Student: The target is a carrier domain-containing protein from Paenibacillus.

Its sequence is: MNAIKKLARMVGEVKEDASWELKLTPGTNLIDEVGLDSLQLIQLMLKVEEQFNVQMDFERFDYEHLQTARAFLGFLESLGAEVQLHA

The starting minibinder is: SEKETEEGFKKIKKYLEERAKEYAKDPDNIEKLKKYIKEALKKFGLKPEDFMLKFLLALYIKLRAKINLDPNNENLKKKAKIVERRIKKKLSQ

Structure prediction before any mutation:
């Protein structure tokens, strides 16, 4: 499955708004557009650790990784996640 | 000063750890966690617009609550130390 679609599904689950599965793009800002708050981000991280089989690196994780879905997935890839952007 | 920052941070850490003991009694209560973060921001005059600070404070409470429930878990303690350093850095800005 495309990593953007996979992330979009998880975002929809966290937001309790399935429309995000279709609306999320690589350029979508997770804070300003999706509107994740700090607690929803924690929920998203738990899903991401399970679905991408990584452990979040809280030393390196920062606000810049939330500026686009692409940046977030790029961070996950740096942790060893398999990120396939073209399916 | 560095000394004043260190003392201010120690007070915030103590507060967060006490809230984590309360949170451990009902660890899925998101509303209680939201309340603790709001109170911490007010009590210590912290910037409510700093998303990363709020995230780190909430994460610290959750990690410390998990440690209270599983005190021999060294991975949780390591994660909590990392978050603690990040909070201290934010407070020195």
């Amino acid at each position: 499955m495309n990593a953007i679609k996979k992330l979009a599904r998880m975002v929809g689950e966290v937001k309790e708004d399935a429309s995000w599965e279709l609306k999320l793009t690589p350029g979508t800002n997770l804070i300003d557009e999706v509107g994740l708050d700090s607690l929803q981000l924690i929920q998203l991280m738990l899903k991401v650790e399970e679905q991408f089989n990584v452990q979040m690196d809280f030393e390196r994780f920062d606000y810049e990784h939330l500026q686009t879905a692409r940046a977030f997935l790029g961070f996950l890839e740096s942790l060893g996640a398999e990120v396939q952007l073209h399916a | 000063s560095e000394k004043e920052t260190e003392e201010g941070f120690k007070k915030i850490k103590k507060y967060l750890e006490e809230r984590a003991k309360e949170y451990a009694k009902d660890p899925d209560n998101i509303e209680k966690l939201k309340k603790y973060i709001k109170e911490a921001l007010k009590k210590f005059g912290l910037k409510p617009e700093d998303f990363m600070l709020k995230f780190l404070l909430a994460l610290y409470i959750k990690l410390r609550a998990k440690i209270n429930l599983d005190p021999n878990n060294e991975n949780l303690k390591k994660k909590a130390k990392i978050v603690e350093r990040r909070i201290k850095k934010k407070l020195s800005q």

All structures and outcomes here are computed predictions, not experimental measurements.

The first round is Met52→Ile, in the binder's third helix, where the methionine rests against the target's Asp62 and Tyr63. What happens?

Tutor: The design is predicted to bind worse. Isoleucine touches the same residues, so the contacts don't explain the drop. Its branch close to the backbone may fit this helical position poorly.

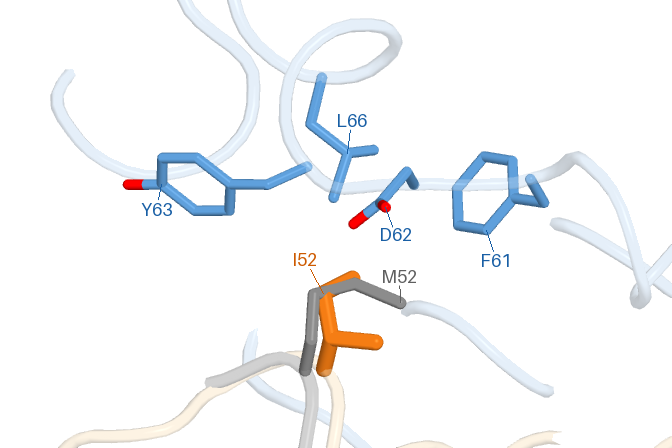
Met52→Ile, with the old side chain in gray, the new one in orange, and target residues Phe61, Asp62, Tyr63 and Leu66 in blue. Dashes in these pictures mark polar contacts in a single prediction; only those that persist from model to model count as bonds in the text.

Student: What about Phe51→Thr? This binder ring sits among the target's Ile31, Asp37, Ser38, Leu41, Tyr63 and Leu66.

Tutor: Computed binding goes down. Threonine packs only against target Asp37. New hydrogen bonds form between binder positions 50 to 52 and target Tyr63, but they apparently cannot replace a large ring in a mostly hydrophobic pocket.

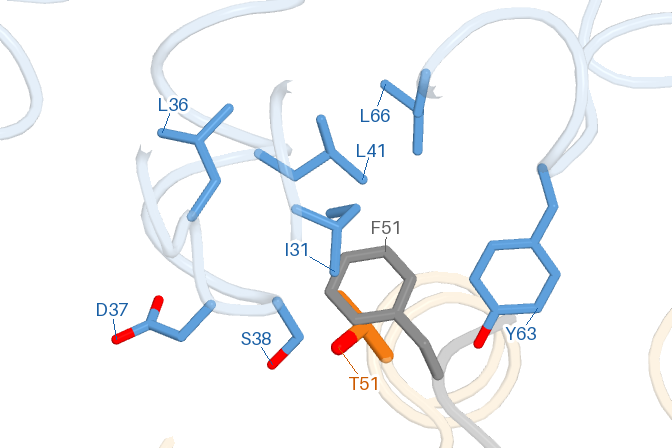
Phe51→Thr among target residues including Ile31, Asp37, Leu41, Tyr63 and Leu66.

Student: And Met52→Phe, back at the position touching target Asp62 and Tyr63?

Tutor: It ranks about the same, so the starting design stays. Phenylalanine keeps those contacts and also reaches target Phe61. There seems to be room for a ring, though no clear reward for it.

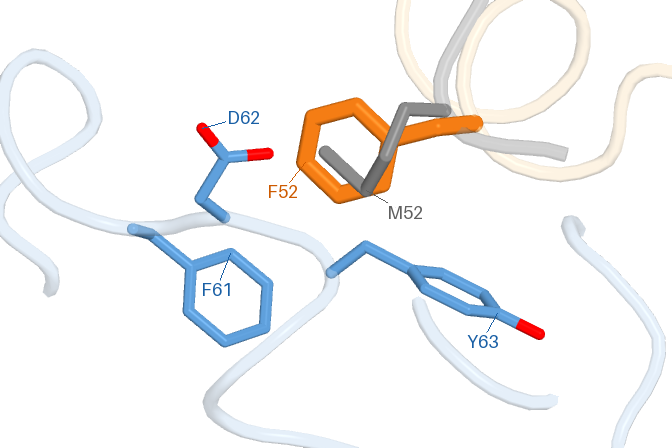
Met52→Phe beside target Phe61, Asp62 and Tyr63.

Student: In the binder's second helix, Ile30 leans on target Leu39. How does Ile30→Gln fare?

Tutor: It is predicted to bind better and is carried forward as the best design so far. Glutamine still touches Leu39, and no new contact accounts for the gain. Perhaps a polar tip suits a partly exposed position.

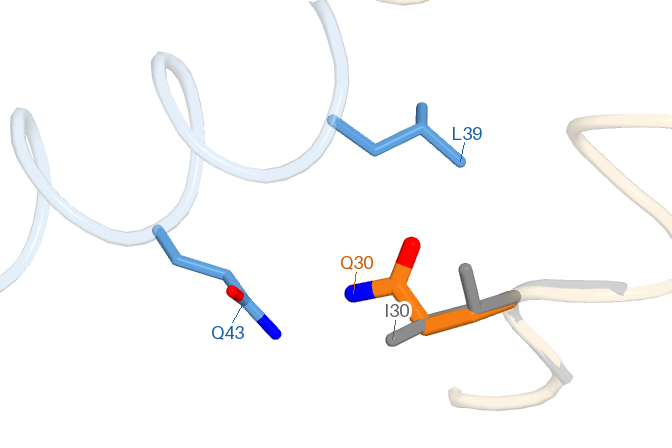
Ile30→Gln near target Leu39 and Gln43.

Student: With Gln30 in the binder, Met52→Ile comes up again, replacing the methionine against target Asp62 and Tyr63. What is the result?

Tutor: It ranks worse than the best design so far. Isoleucine keeps both neighbors, while binder Phe55 picks up target Phe58 and binder Arg86 picks up target Glu59. Added contacts need not mean a better fit, and the branched shape remains a plausible culprit.

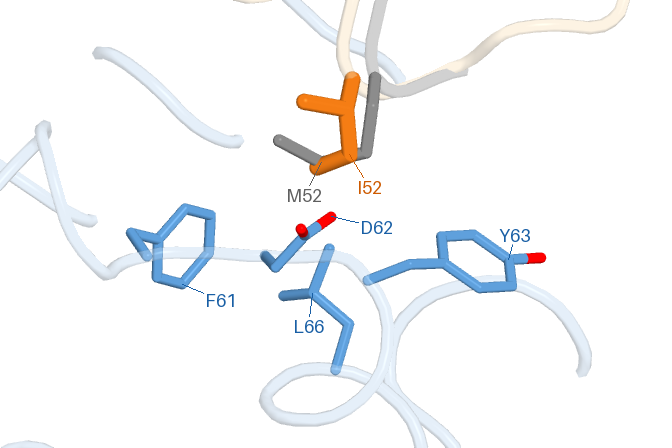
Met52→Ile with target Phe61, Asp62, Tyr63 and Leu66.

Student: Arg86, in the binder's fourth helix, hydrogen-bonds to the backbone of target Phe58 and Phe61 and forms a salt bridge with target Asp62. What does Arg86→Glu do?

Tutor: Computed binding falls sharply, and no reliable bound arrangement emerges. Glutamate cannot donate those hydrogen bonds, and its negative charge probably repels Asp62.

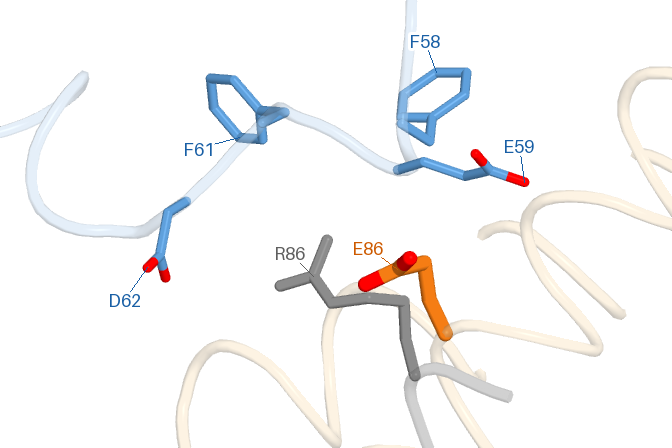
Arg86→Glu near target Phe58, Glu59, Phe61 and Asp62.

Student: What if the substitution beside target Asp62 and Tyr63 is Met52→His?

Tutor: That ranks far worse, with a placement too uncertain to read contacts from. Since phenylalanine is tolerated, the trouble is more likely histidine's polarity than its ring shape.

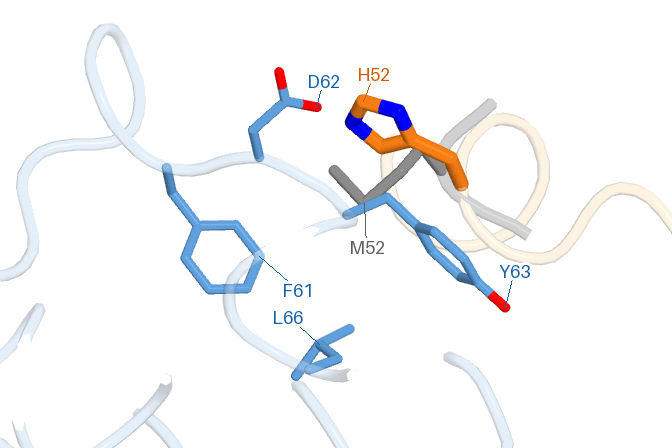
Met52→His beside target Phe61, Asp62, Tyr63 and Leu66.

Student: Leu59, in the binder's third helix, touches target Phe58. How does Leu59→Met compare?

Tutor: It is predicted to be harmful. Methionine keeps Phe58 and reaches target Ile42, and binder Phe55 also meets Phe58, but binder Gln30 loses target Leu39. The longer, more flexible chain may shift how the helices sit.

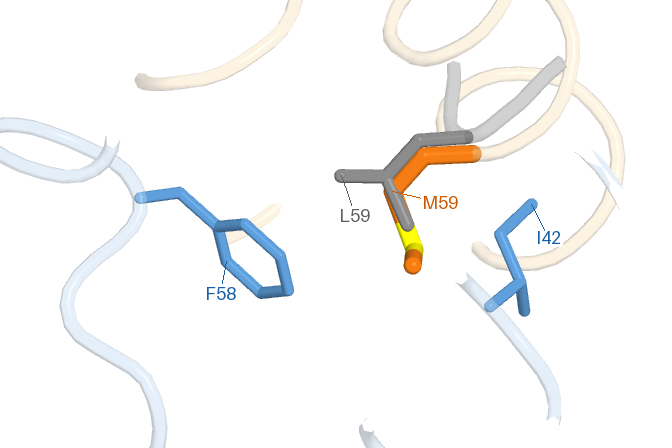
Leu59→Met with target Ile42 and Phe58.

Student: The next round is Arg86→Asp, replacing the arginine that engages the target's backbone and its Asp62. How does it rank?

Tutor: Far worse, and the binder cannot be placed with confidence. Both acidic replacements remove hydrogen-bond donors and reverse the charge near target Glu59 and Asp62, which suggests this patch needs a positive partner.

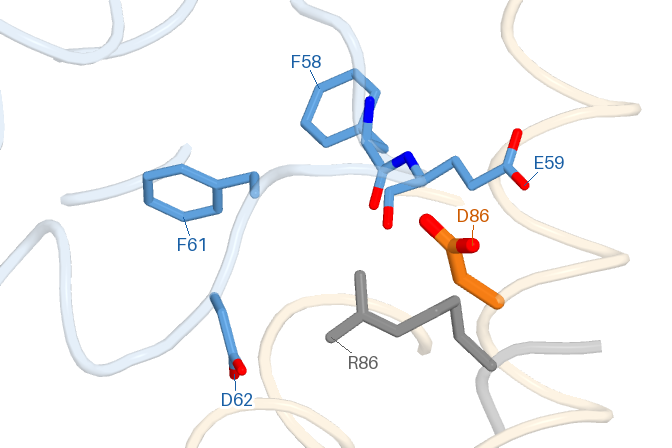
Arg86→Asp near target Phe58, Glu59, Phe61 and Asp62.

Student: Lys34, in the binder's second helix, lies against target Leu39. What comes of Lys34→Phe?

Tutor: The design is predicted to bind worse. The ring still touches Leu39 but adds no new partner. Losing a positive charge near target Asp37 may be the cost.

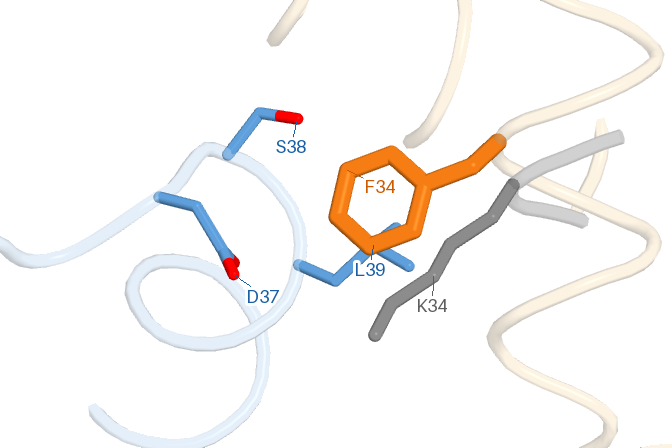
Lys34→Phe beside target Asp37, Ser38 and Leu39.

Student: And Phe51→Asn, in the pocket whose lining includes target Ile31, Leu41, Tyr63 and Leu66?

Tutor: Computed binding drops steeply, leaving no trustworthy picture of the complex. Like threonine, asparagine is smaller and more polar than phenylalanine, so it probably leaves the pocket unfilled.

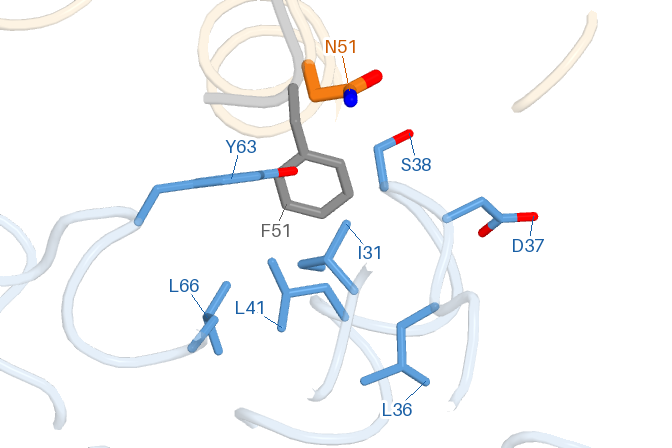
Phe51→Asn among target residues including Ile31, Leu41, Tyr63 and Leu66.

Student: How about Lys34→Arg, replacing the lysine on target Leu39?

Tutor: Computed binding goes up, so Arg34 joins Gln30 in the best design so far. Arginine keeps the Leu39 contact and adds a salt bridge with target Asp37. Its longer reach and broad charged tip probably let it do both.

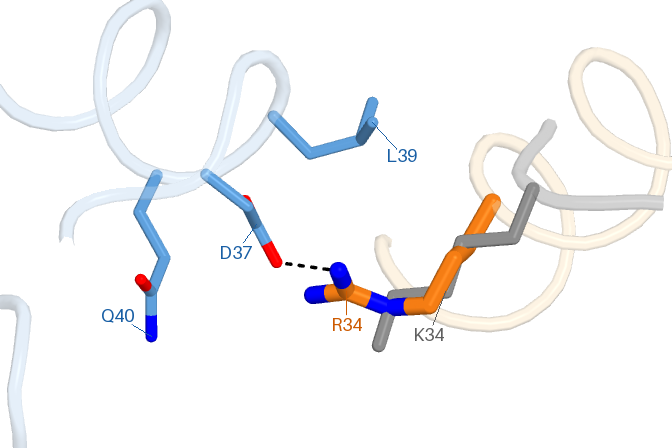
Lys34→Arg with target Asp37, Leu39 and Gln40.

Student: Then comes Arg34→Leu, at the residue now touching both target Asp37 and Leu39. What follows?

Tutor: It is predicted to bind far worse. Leucine stays against Leu39, and binder Met52 gains target Phe61, but the salt bridge disappears. That loss is the likely cause.

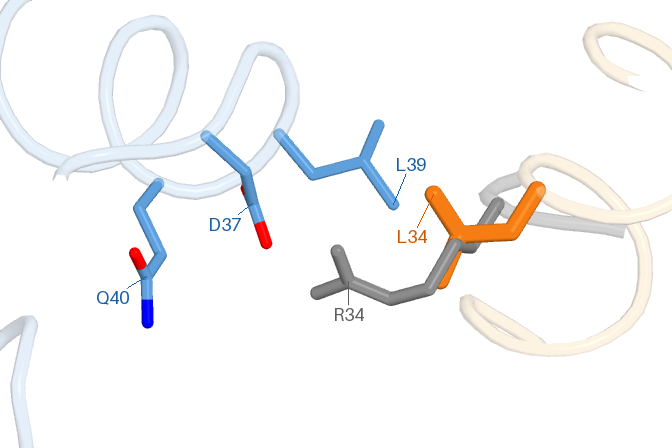
Arg34→Leu with target Asp37, Leu39 and Gln40.

Student: Lys54, in the binder's third helix, only grazes target Ser38. What does Lys54→Tyr give?

Tutor: A design that ranks far worse. Tyrosine settles against Ser38, and binder Phe55 gains both packing and a backbone hydrogen bond with that serine. These contacts don't explain the result, though removing a positive charge near an acidic surface might contribute.

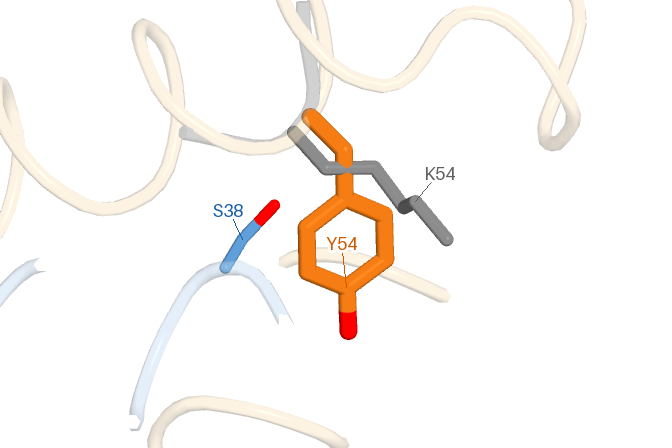
Lys54→Tyr beside target Ser38.

Student: Binder Arg34 still pairs with target Asp37 and rests on target Leu39. What about Arg34→Ile?

Tutor: It is predicted to be very harmful. Only the Leu39 contact remains. Phenylalanine, leucine and isoleucine all preserve that packing yet lose to a positive residue, so charge appears to matter here.

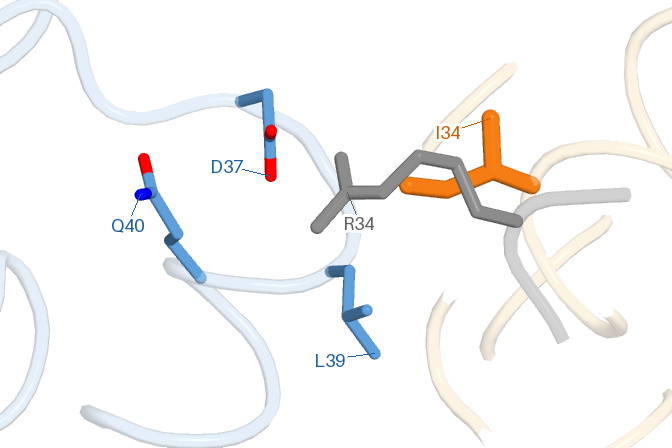
Arg34→Ile near target Asp37, Leu39 and Gln40.

Student: In the binder's fourth helix, Lys79 lies against target Phe58. How does Lys79→Thr do?

Tutor: Computed binding goes down. Threonine still touches Phe58, while binder Met52 gains target Phe61 and binder Phe55 gains Phe58. The contacts offer no clear cause, but the lysine's length and charge may suit the nearby target Glu49.

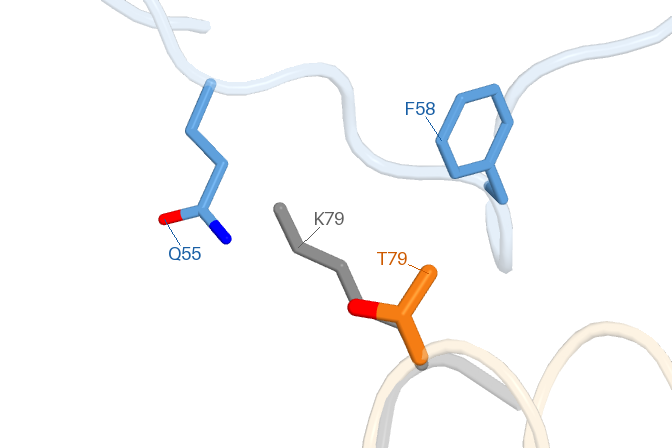
Lys79→Thr with target Gln55 and Phe58.

Student: Lys62, in the binder's third helix, contacts target Ile42. What is the effect of Lys62→Phe?

Tutor: The design ranks better, and the substitution is kept. The ring spans target Ile42 and Leu46. Binder Leu59 also reaches Ile42, while target Ser38 trades its contact with binder Phe51 for packing and a backbone hydrogen bond with binder Phe55. A nonpolar ring probably covers this hydrophobic stretch of target helix better than a charged lysine does.

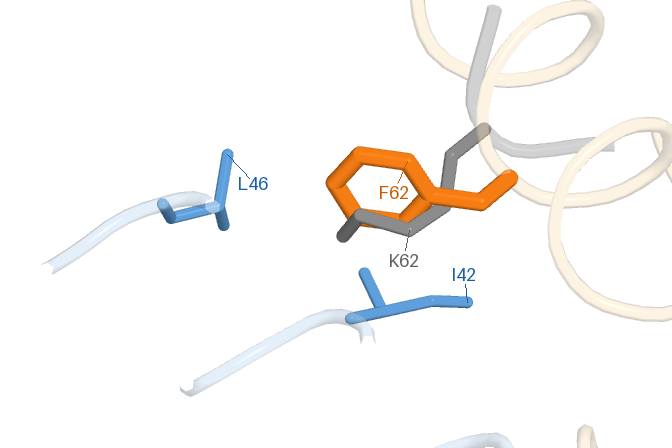
Lys62→Phe beside target Ile42 and Leu46.

Student: Which design is best overall?

Tutor: The one carrying Ile30→Gln, Lys34→Arg and Lys62→Phe. It is predicted to bind far better than the starting design, with a confidently modelled interface.

Its sequence is: SEKETEEGFKKIKKYLEERAKEYAKDPDNQEKLRKYIKEALKKFGLKPEDFMLKFLLALYIFLRAKINLDPNNENLKKKAKIVERRIKKKLSQ

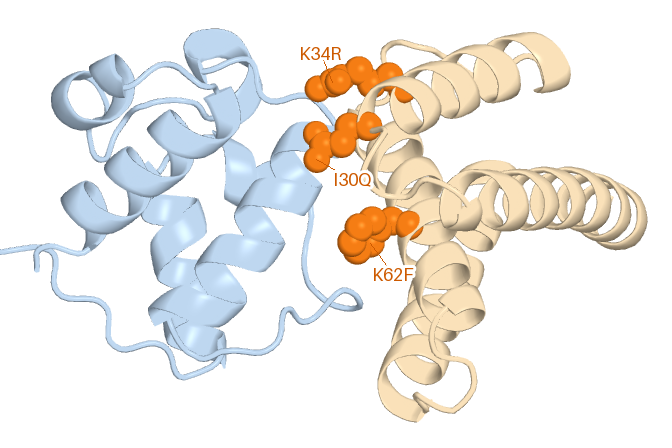
The whole final complex, with the target in pale blue, the binder in pale orange, and side chains that differ from the start as orange spheres.

Student: So what does this target want from a binder?

Tutor: The predictions favor a hydrophobic face on the binder's third helix, flanked by positive charges. On that face, Phe51 fills the pocket formed by target Ile31, Leu41, Tyr63 and Leu66. Binder position 52 takes methionine or phenylalanine, 59 prefers leucine to methionine, and 62 prefers phenylalanine to lysine. Binder Phe55 covers target Leu41, Ile42, Met45 and Phe61, although no substitution tests it.

On the binder's second helix, the predictions favor Arg34 opposite target Asp37, along with Gln30, which hydrogen-bonds to target Gln43 in the final model. On the fourth helix, Arg86 engages the target's backbone and its Asp62, and Lys79 ends up paired with target Glu49 and hydrogen-bonded to target Gln55. Binder Arg85 pairs with target Glu59, and binder Ile82 and Val83 rest on target Phe58, but those positions are untested.

In the binder, the predictions argue against small polar residues at 51, isoleucine or histidine at 52, acids at 86 and hydrophobic residues at 34, as well as tyrosine at 54 and threonine at 79. They favor nonpolar bulk where the target is nonpolar, and long, positive side chains where it is acidic.